# Recognizing a strand and its neighbouring helices on a DUF4253 protein

A phenylalanine, set beside a tryptophan on a β-strand, is the landmark of this site on a DUF4253 domain-containing protein from Streptomyces. The binder is a 65-residue minibinder. Every structure here is computed, and every statement about binding comes from a prediction of the interface, not a measurement.

Target sequence: MHVNSEACEKTPGAIRKALERRPDWLMGFTQDFMCAAGEFDQAAMDAAVDKWFPAACACATPGYVDEIEDIARRMNEGDTEGLVFWDSDGNAWDADNNPLPRRRSGS

Starting binder: PPPRGTFSVWVRIKPSGYSVELARLIAEELLPAILRRLGLPPSRRVRVEVRRLSDDEYEIIIIFR

Modelled complex:
Amino acid sequence: MHVNSEACEKTPGAIRKALERRPDWLMGFTQDFMCAAGEFDQAAMDAAVDKWFPAACACATPGYVDEIEDIARRMNEGDTEGLVFWDSDGNAWDADNNPLPRRRSGS
Amino acid sequence: PPPRGTFSVWVRIKPSGYSVELARLIAEELLPAILRRLGLPPSRRVRVEVRRLSDDEYEIIIIFR
Repeated sequence: MHVNSEACEKTPGAIRKALERRPDWLMGFTQDFMCAAGEFDQAAMDAAVDKWFPAACACATPGYVDEIEDIARRMNEGDTEGLVFWDSDGNAWDADNNPLPRRRSGS
Repeated sequence: PPPRGTFSVWVRIKPSGYSVELARLIAEELLPAILRRLGLPPSRRVRVEVRRLSDDEYEIIIIFR
């Protein structure tokens, strides 16, 4: 699944519309953008658009946000594939307490 | 048994075109499930870091203190 950067126009209106499926993300964009607009701060308005555009593209990409929500649901049901835990000594474990190879520095 | 104190959780996902901001939003979506799985309160303070592993892979690291 890939985010399609062409799925959404880079405008405040298009971003707002795309984010409607995620009300929490829409609230974040609205707060950033309306705060900047209320201060007549064009640079902050542009920054809000830049900040939220990738999320808008994700919402407009068919199936992308659905996959993220599915991952969250699977984790709530006990499916923790892909989770790695590290202790303060650098030992790695999976969610079932099986030891894993130590994670390489910087990766 | 799961580690205590300072530890991190590594979740790999495969979208391309990622930004740090989008990856942070994804981590915030997953965080309640991770906290519940670890038996931690939903108010536990964490720091979220995102690393780009490749054009198509990001590592989301949630650091518990």

At the start, the binder's first strand pairs with the backbone of target W86 and rests V9 against target F85. A loop visits the target's N-terminus, and the binder's first helix lies across the target's helices. Each design is made from the running best and compared with it.

## The loop and the first strand

The design P15L/S16P/Y18A ranks better than the start and becomes the running best. In the binder's loop, P16 keeps serine's backbone hydrogen bond with target V3 and its contact with target H2, while adding packing on target M1 and a backbone hydrogen bond to target Y64. L15 loosens the contact with that tyrosine, and A18 only grazes the target. Proline may hold the loop in a suitable shape, though its effect is not isolated.

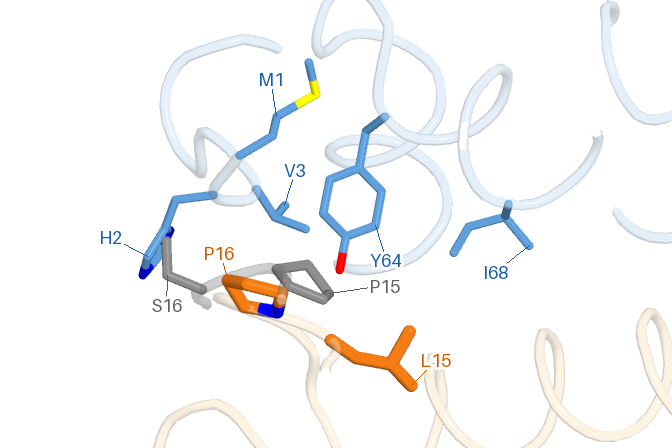
S16P and P15L beside target M1, H2, V3, Y64 and I68, with old side chains gray, new ones orange and target residues blue. Only one of the repeated predictions is pictured each time, with dashes for its possible hydrogen bonds; some don't hold up in repeat predictions, and the text doesn't count them.

With F7K/V11Y in the first strand, computed binding goes up, and both mutations are carried forward. Position 7 has no steady contact before or after. Y11 reaches target L83 and F85, where valine made no lasting contact, so better cover of this hydrophobic patch is the likelier cause.

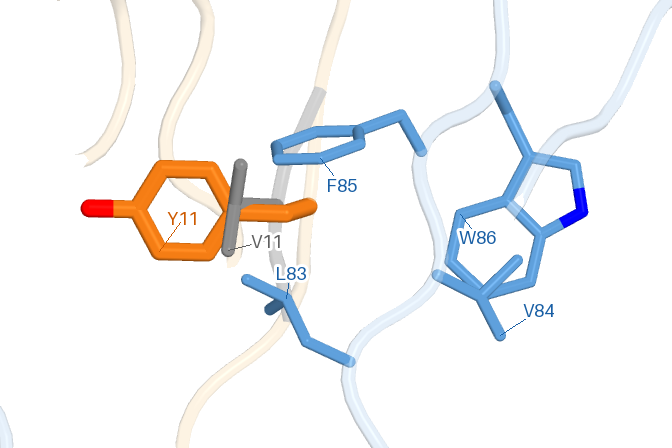
V11Y beside target L83, V84, F85 and W86.

## Packing along the helix, strand and loop

E21W/L25A, in the helix, ranks far worse. W21 lies against target K51 and W52, but shortening L25 removes its own contact with target W52, leaving only target W25. Binder Y11 also loses target L83. The added ring apparently cannot replace the leucine's fit against both tryptophans.

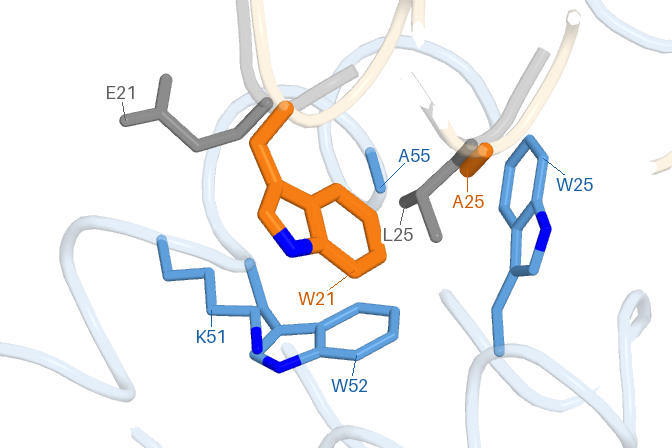
L25A and E21W beside target W25, K51, W52 and A55.

Predicted binding is greatly reduced by V9R/S19Y/L38W, and no reliable complex emerges. In the running best, V9 touches target W93, L38 touches target F85 and W93, and S19 meets target P54. A charge and a bulky ring may both be hard to fit into that aromatic patch.

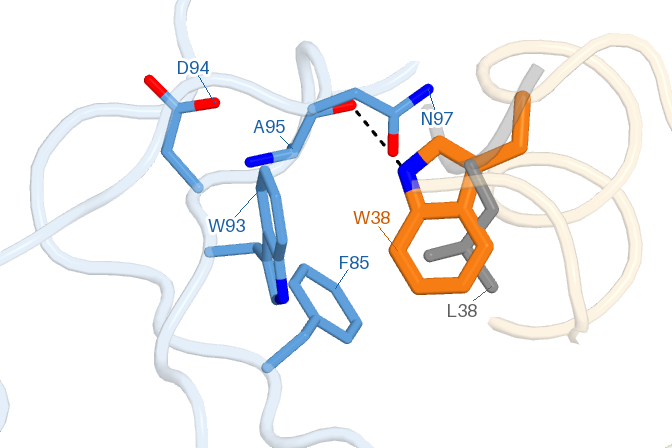
L38W beside target F85, W93, D94, A95 and N97.

Y11Q/R12L/L30F underperforms in silico. F30 spreads from target A72 onto I71 and M75, but on the binder's strand Q11 loses target F85, L12 loses target W86, and W10 loses target D87 and S88. The strand's losses seem to outweigh the helix's gains.

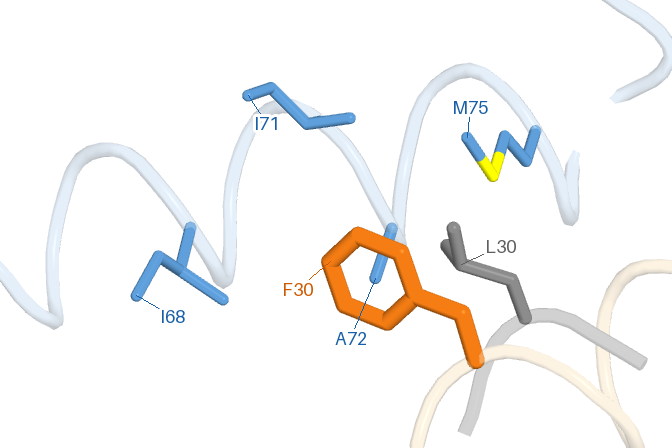
L30F beside target I68, I71, A72 and M75.

Y11L alone leaves predicted binding essentially unchanged, and the running best keeps tyrosine. Leucine holds on to target L83 while giving up target F85, which suggests that a sizeable hydrophobic side chain suffices here without a ring or hydroxyl.

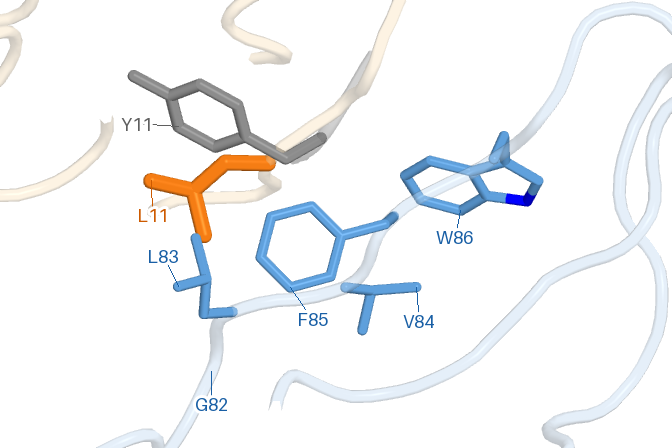
Y11L beside target G82, L83, V84, F85 and W86.

The loop mutations P3N/A18L come out far behind in the prediction, with no dependable placement of the binder. Beforehand, P3 has no steady contact and A18 merely brushes target V3 and Y64. These contacts do not explain the drop, and size alone is a doubtful cause, since the starting binder accommodates tyrosine at 18.

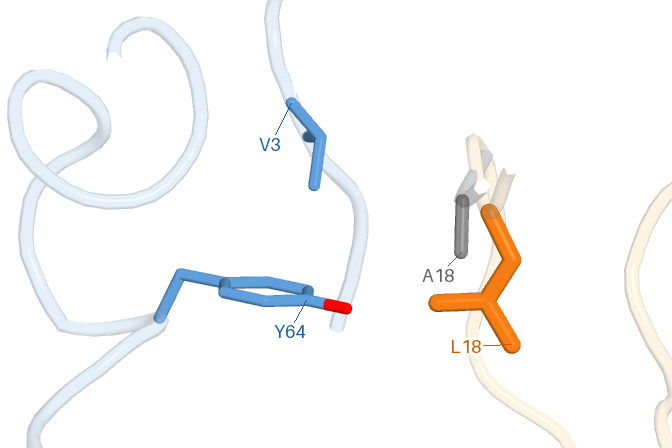
A18L beside target V3 and Y64.

Computed binding goes down sharply with P16S/L25W, and the binder's position is again uncertain. The design removes the proline that meets the target's N-terminus and puts a large ring where leucine fits against target W25 and W52. Serine at 16 is compatible with the starting complex, so crowding at binder position 25 is a reasonable suspicion.

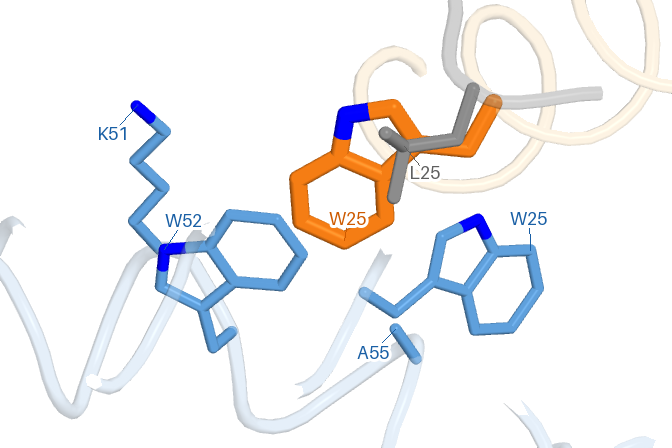
Binder L25W beside target W25, K51, W52 and A55.

A18I/I34V ranks far worse. I18 makes only the glancing contacts that alanine did, while nearby P16 loses its hydrogen bonds to target V3 and Y64. In the helix, the shorter V34 keeps target F85 but not M75. A disturbed loop, thinner helix packing or both could be responsible.

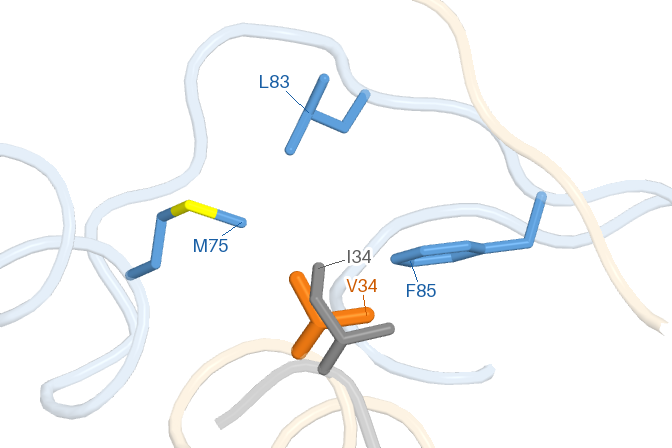
I34V beside target M75, L83 and F85.

## Strand pairing and its surroundings

The single mutation S8E outperforms the running best in silico and takes its place. Where serine only skimmed target W86, D87 and S88, E8 forms a backbone hydrogen bond with target W86, and binder W10 gives up its own. The binder shifts, bringing P2 and P3 onto target F85. The benefit may lie in this rearrangement, as no salt bridge to the glutamate appears.

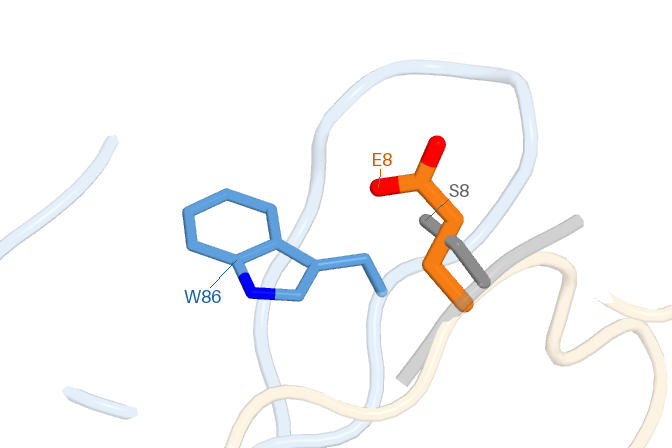
S8E beside target W86, with the old binder laid onto the new pose.

E8S/Y11K/G17R falls far behind in the prediction and yields no trustworthy complex. Besides undoing the glutamate, it puts lysine where Y11 covers target M75, G82 and L83, and arginine where G17 passes target H2 and V3. A charge on the hydrophobic patch is plausibly costly, but the effects cannot be separated.

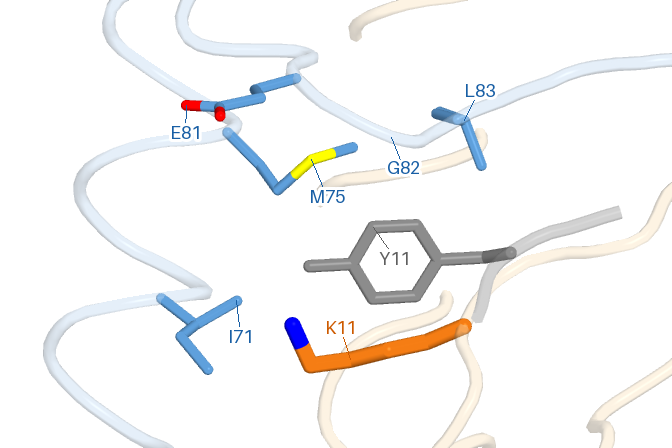
Y11K beside target I71, M75, E81, G82 and L83.

Predicted binding is reduced with E8S/W10R/Y11F. The backbone bond with target W86 moves from position 8 to R10, S8 pairs with target S88, and F11 lies on target L83 and F85. Binder P2 and P3 leave target F85. This resembles the arrangement before S8E, which may account for the loss.

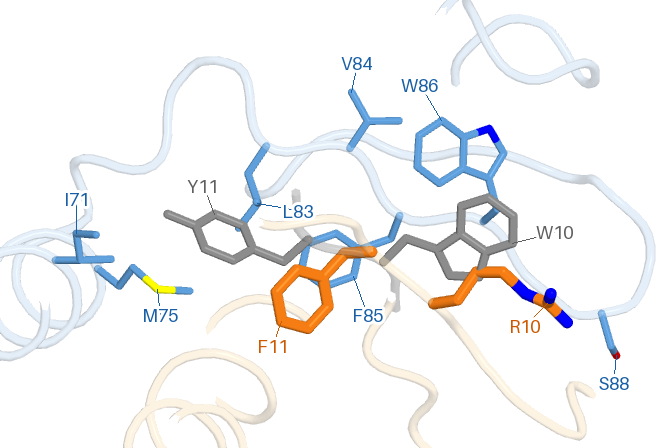
W10R and Y11F beside target M75, L83, V84, F85, W86 and S88.

V9A ranks about the same and is not kept. Alanine still touches target F85, so valine's extra methyl groups appear to add little at this strand position.

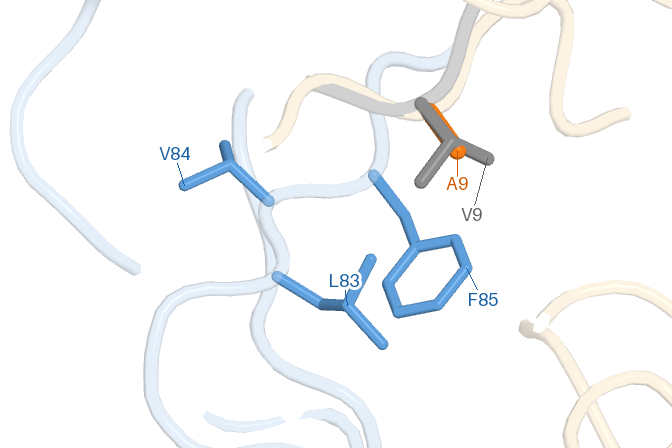
V9A beside target L83, V84 and F85.

S19Y, in the loop before the helix, ranks worse. Tyrosine packs against target P54, which serine hardly reaches. The contacts do not explain the result, a reminder that added packing need not improve a prediction.

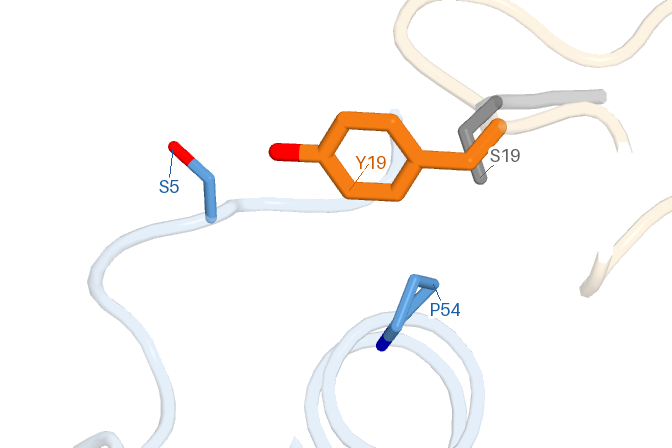
S19Y beside target S5 and P54.

With E8V/E29K, computed binding goes down steeply. V8 retains the backbone bond with target W86. On the helix, E29 forms a salt bridge with target R22 while lying near target D24; lysine reverses this, pairing with the aspartate and facing the arginine. The two pairings may not be equivalent, although the loss of E8, and of Y11's contacts with target M75 and G82, could also matter.

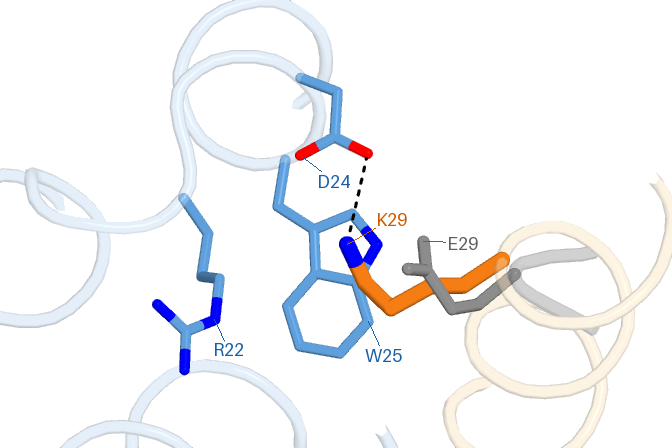
E29K beside target R22, D24 and W25.

W10R/Y11V comes out behind in the prediction. R10 still packs against target W86 but sits near the like charge of target R103, and its backbone pairs with target W86 in place of V84. V11 trades target M75 and G82 for F85, and binder K7 loses its backbone bond with target W86. Repulsion and altered pairing are both plausible costs.

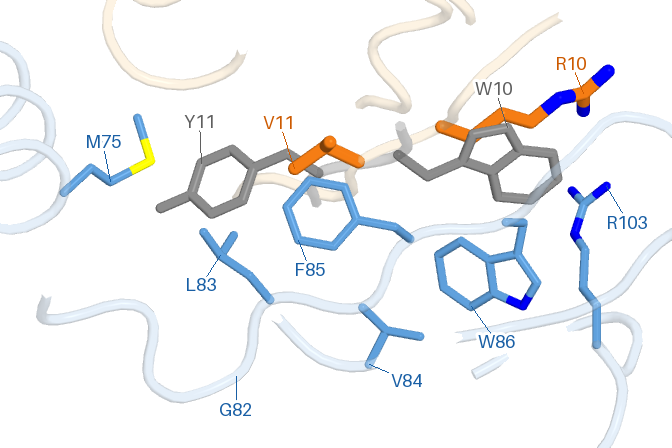
W10R and Y11V beside target M75, L83, V84, F85, W86 and R103.

## The later helix turns and the adjoining strand

Predicted binding is improved by L30I/R37I, which becomes the running best. I30 keeps target A72 and exchanges I71 for M75. I37 gives up arginine's hydrogen bond to the backbone of target G78, keeps target T80 and reaches target F85. Branched hydrophobic side chains seem to suit this largely nonpolar surface, though neither mutation is tested alone.

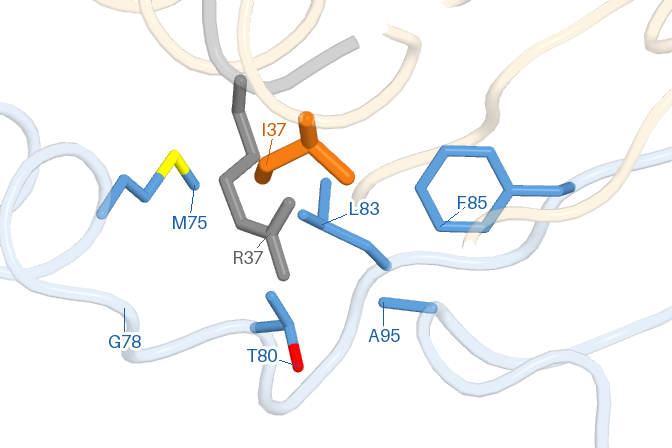
R37I beside target M75, G78, T80, L83, F85 and A95.

T6A/E29D underperforms by a wide margin in silico. A6 retains little of threonine's contact with target F85, D29 has no steady partner, and the binder shifts. Aspartate keeps the charge but is one methylene shorter, probably too short to bridge to target R22. The mutation at 6 may share the blame.

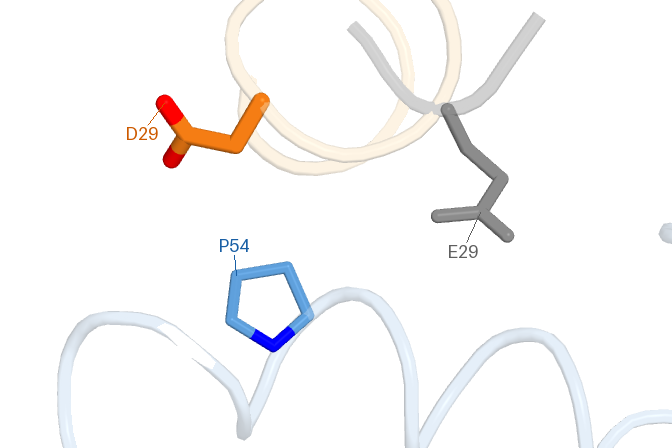
E29D with target P54 drawn and the old binder laid onto the new pose.

E8D/G17D ranks far worse. D8 loses the backbone bond with target W86, D17 only brushes target V3, and neighbouring P16 loses its backbone bond with that valine. Aspartate's low strand propensity and the loss of glycine's flexibility could each loosen one of these anchors.

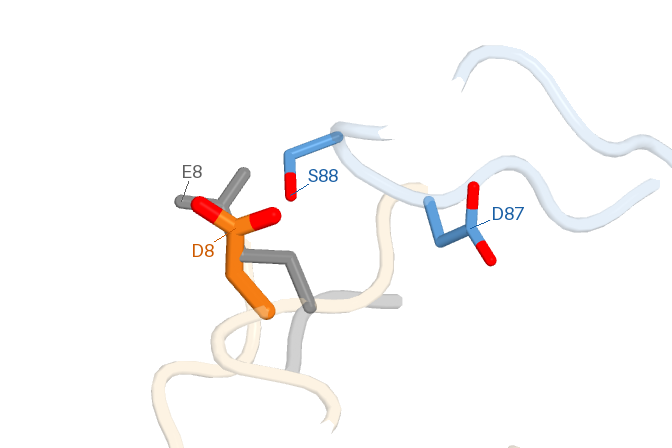
E8D beside target D87 and S88, with the old binder laid onto the new pose.

## The whole interface

The best design overall is the one produced by L30I/R37I. It carries F7K/S8E/V11Y/P15L/S16P/Y18A/L30I/R37I, ranks far better than the start and has a confidently predicted interface.

Final binder: PPPRGTKEVWYRIKLPGASVELARLIAEEILPAILRILGLPPSRRVRVEVRRLSDDEYEIIIIFR

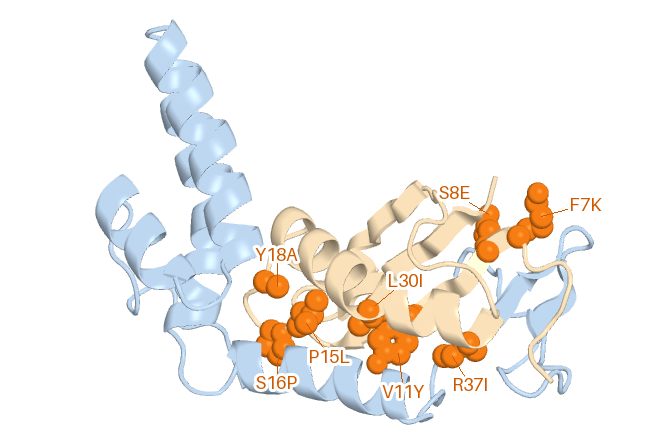
The final complex, with the target pale blue, the binder pale orange and side chains that differ from the start as orange spheres.

The predictions favor a binder anchored through its backbone at both strand and loop. On the strand, K7 and E8 pair with target W86, and W10 pairs with target V84. Glutamate is preferred to serine at 8, valine or alanine serves at 9, and tyrosine or leucine at 11 covers target L83. In the loop, P16 bonds to target V3 and Y64, with G17 and A18 alongside.

On the helix, the predictions favor aliphatic side chains: L22 and L25 against target W25 and its surroundings, I26 and I30 along target I68, A72 and M75, and I34, I37 and L38 around target L83 and F85. Glutamate at 29 supplies the charge and reach for target R22.

They disfavor tyrosine at binder position 19. Less certainly, because the mutations come in combination, they argue against positive charge at 9, 10 or 11, charged replacements for G17, leucine or isoleucine at 18, tryptophan at 25 or 38, alanine at 25, and shortening either E8 or E29 to aspartate.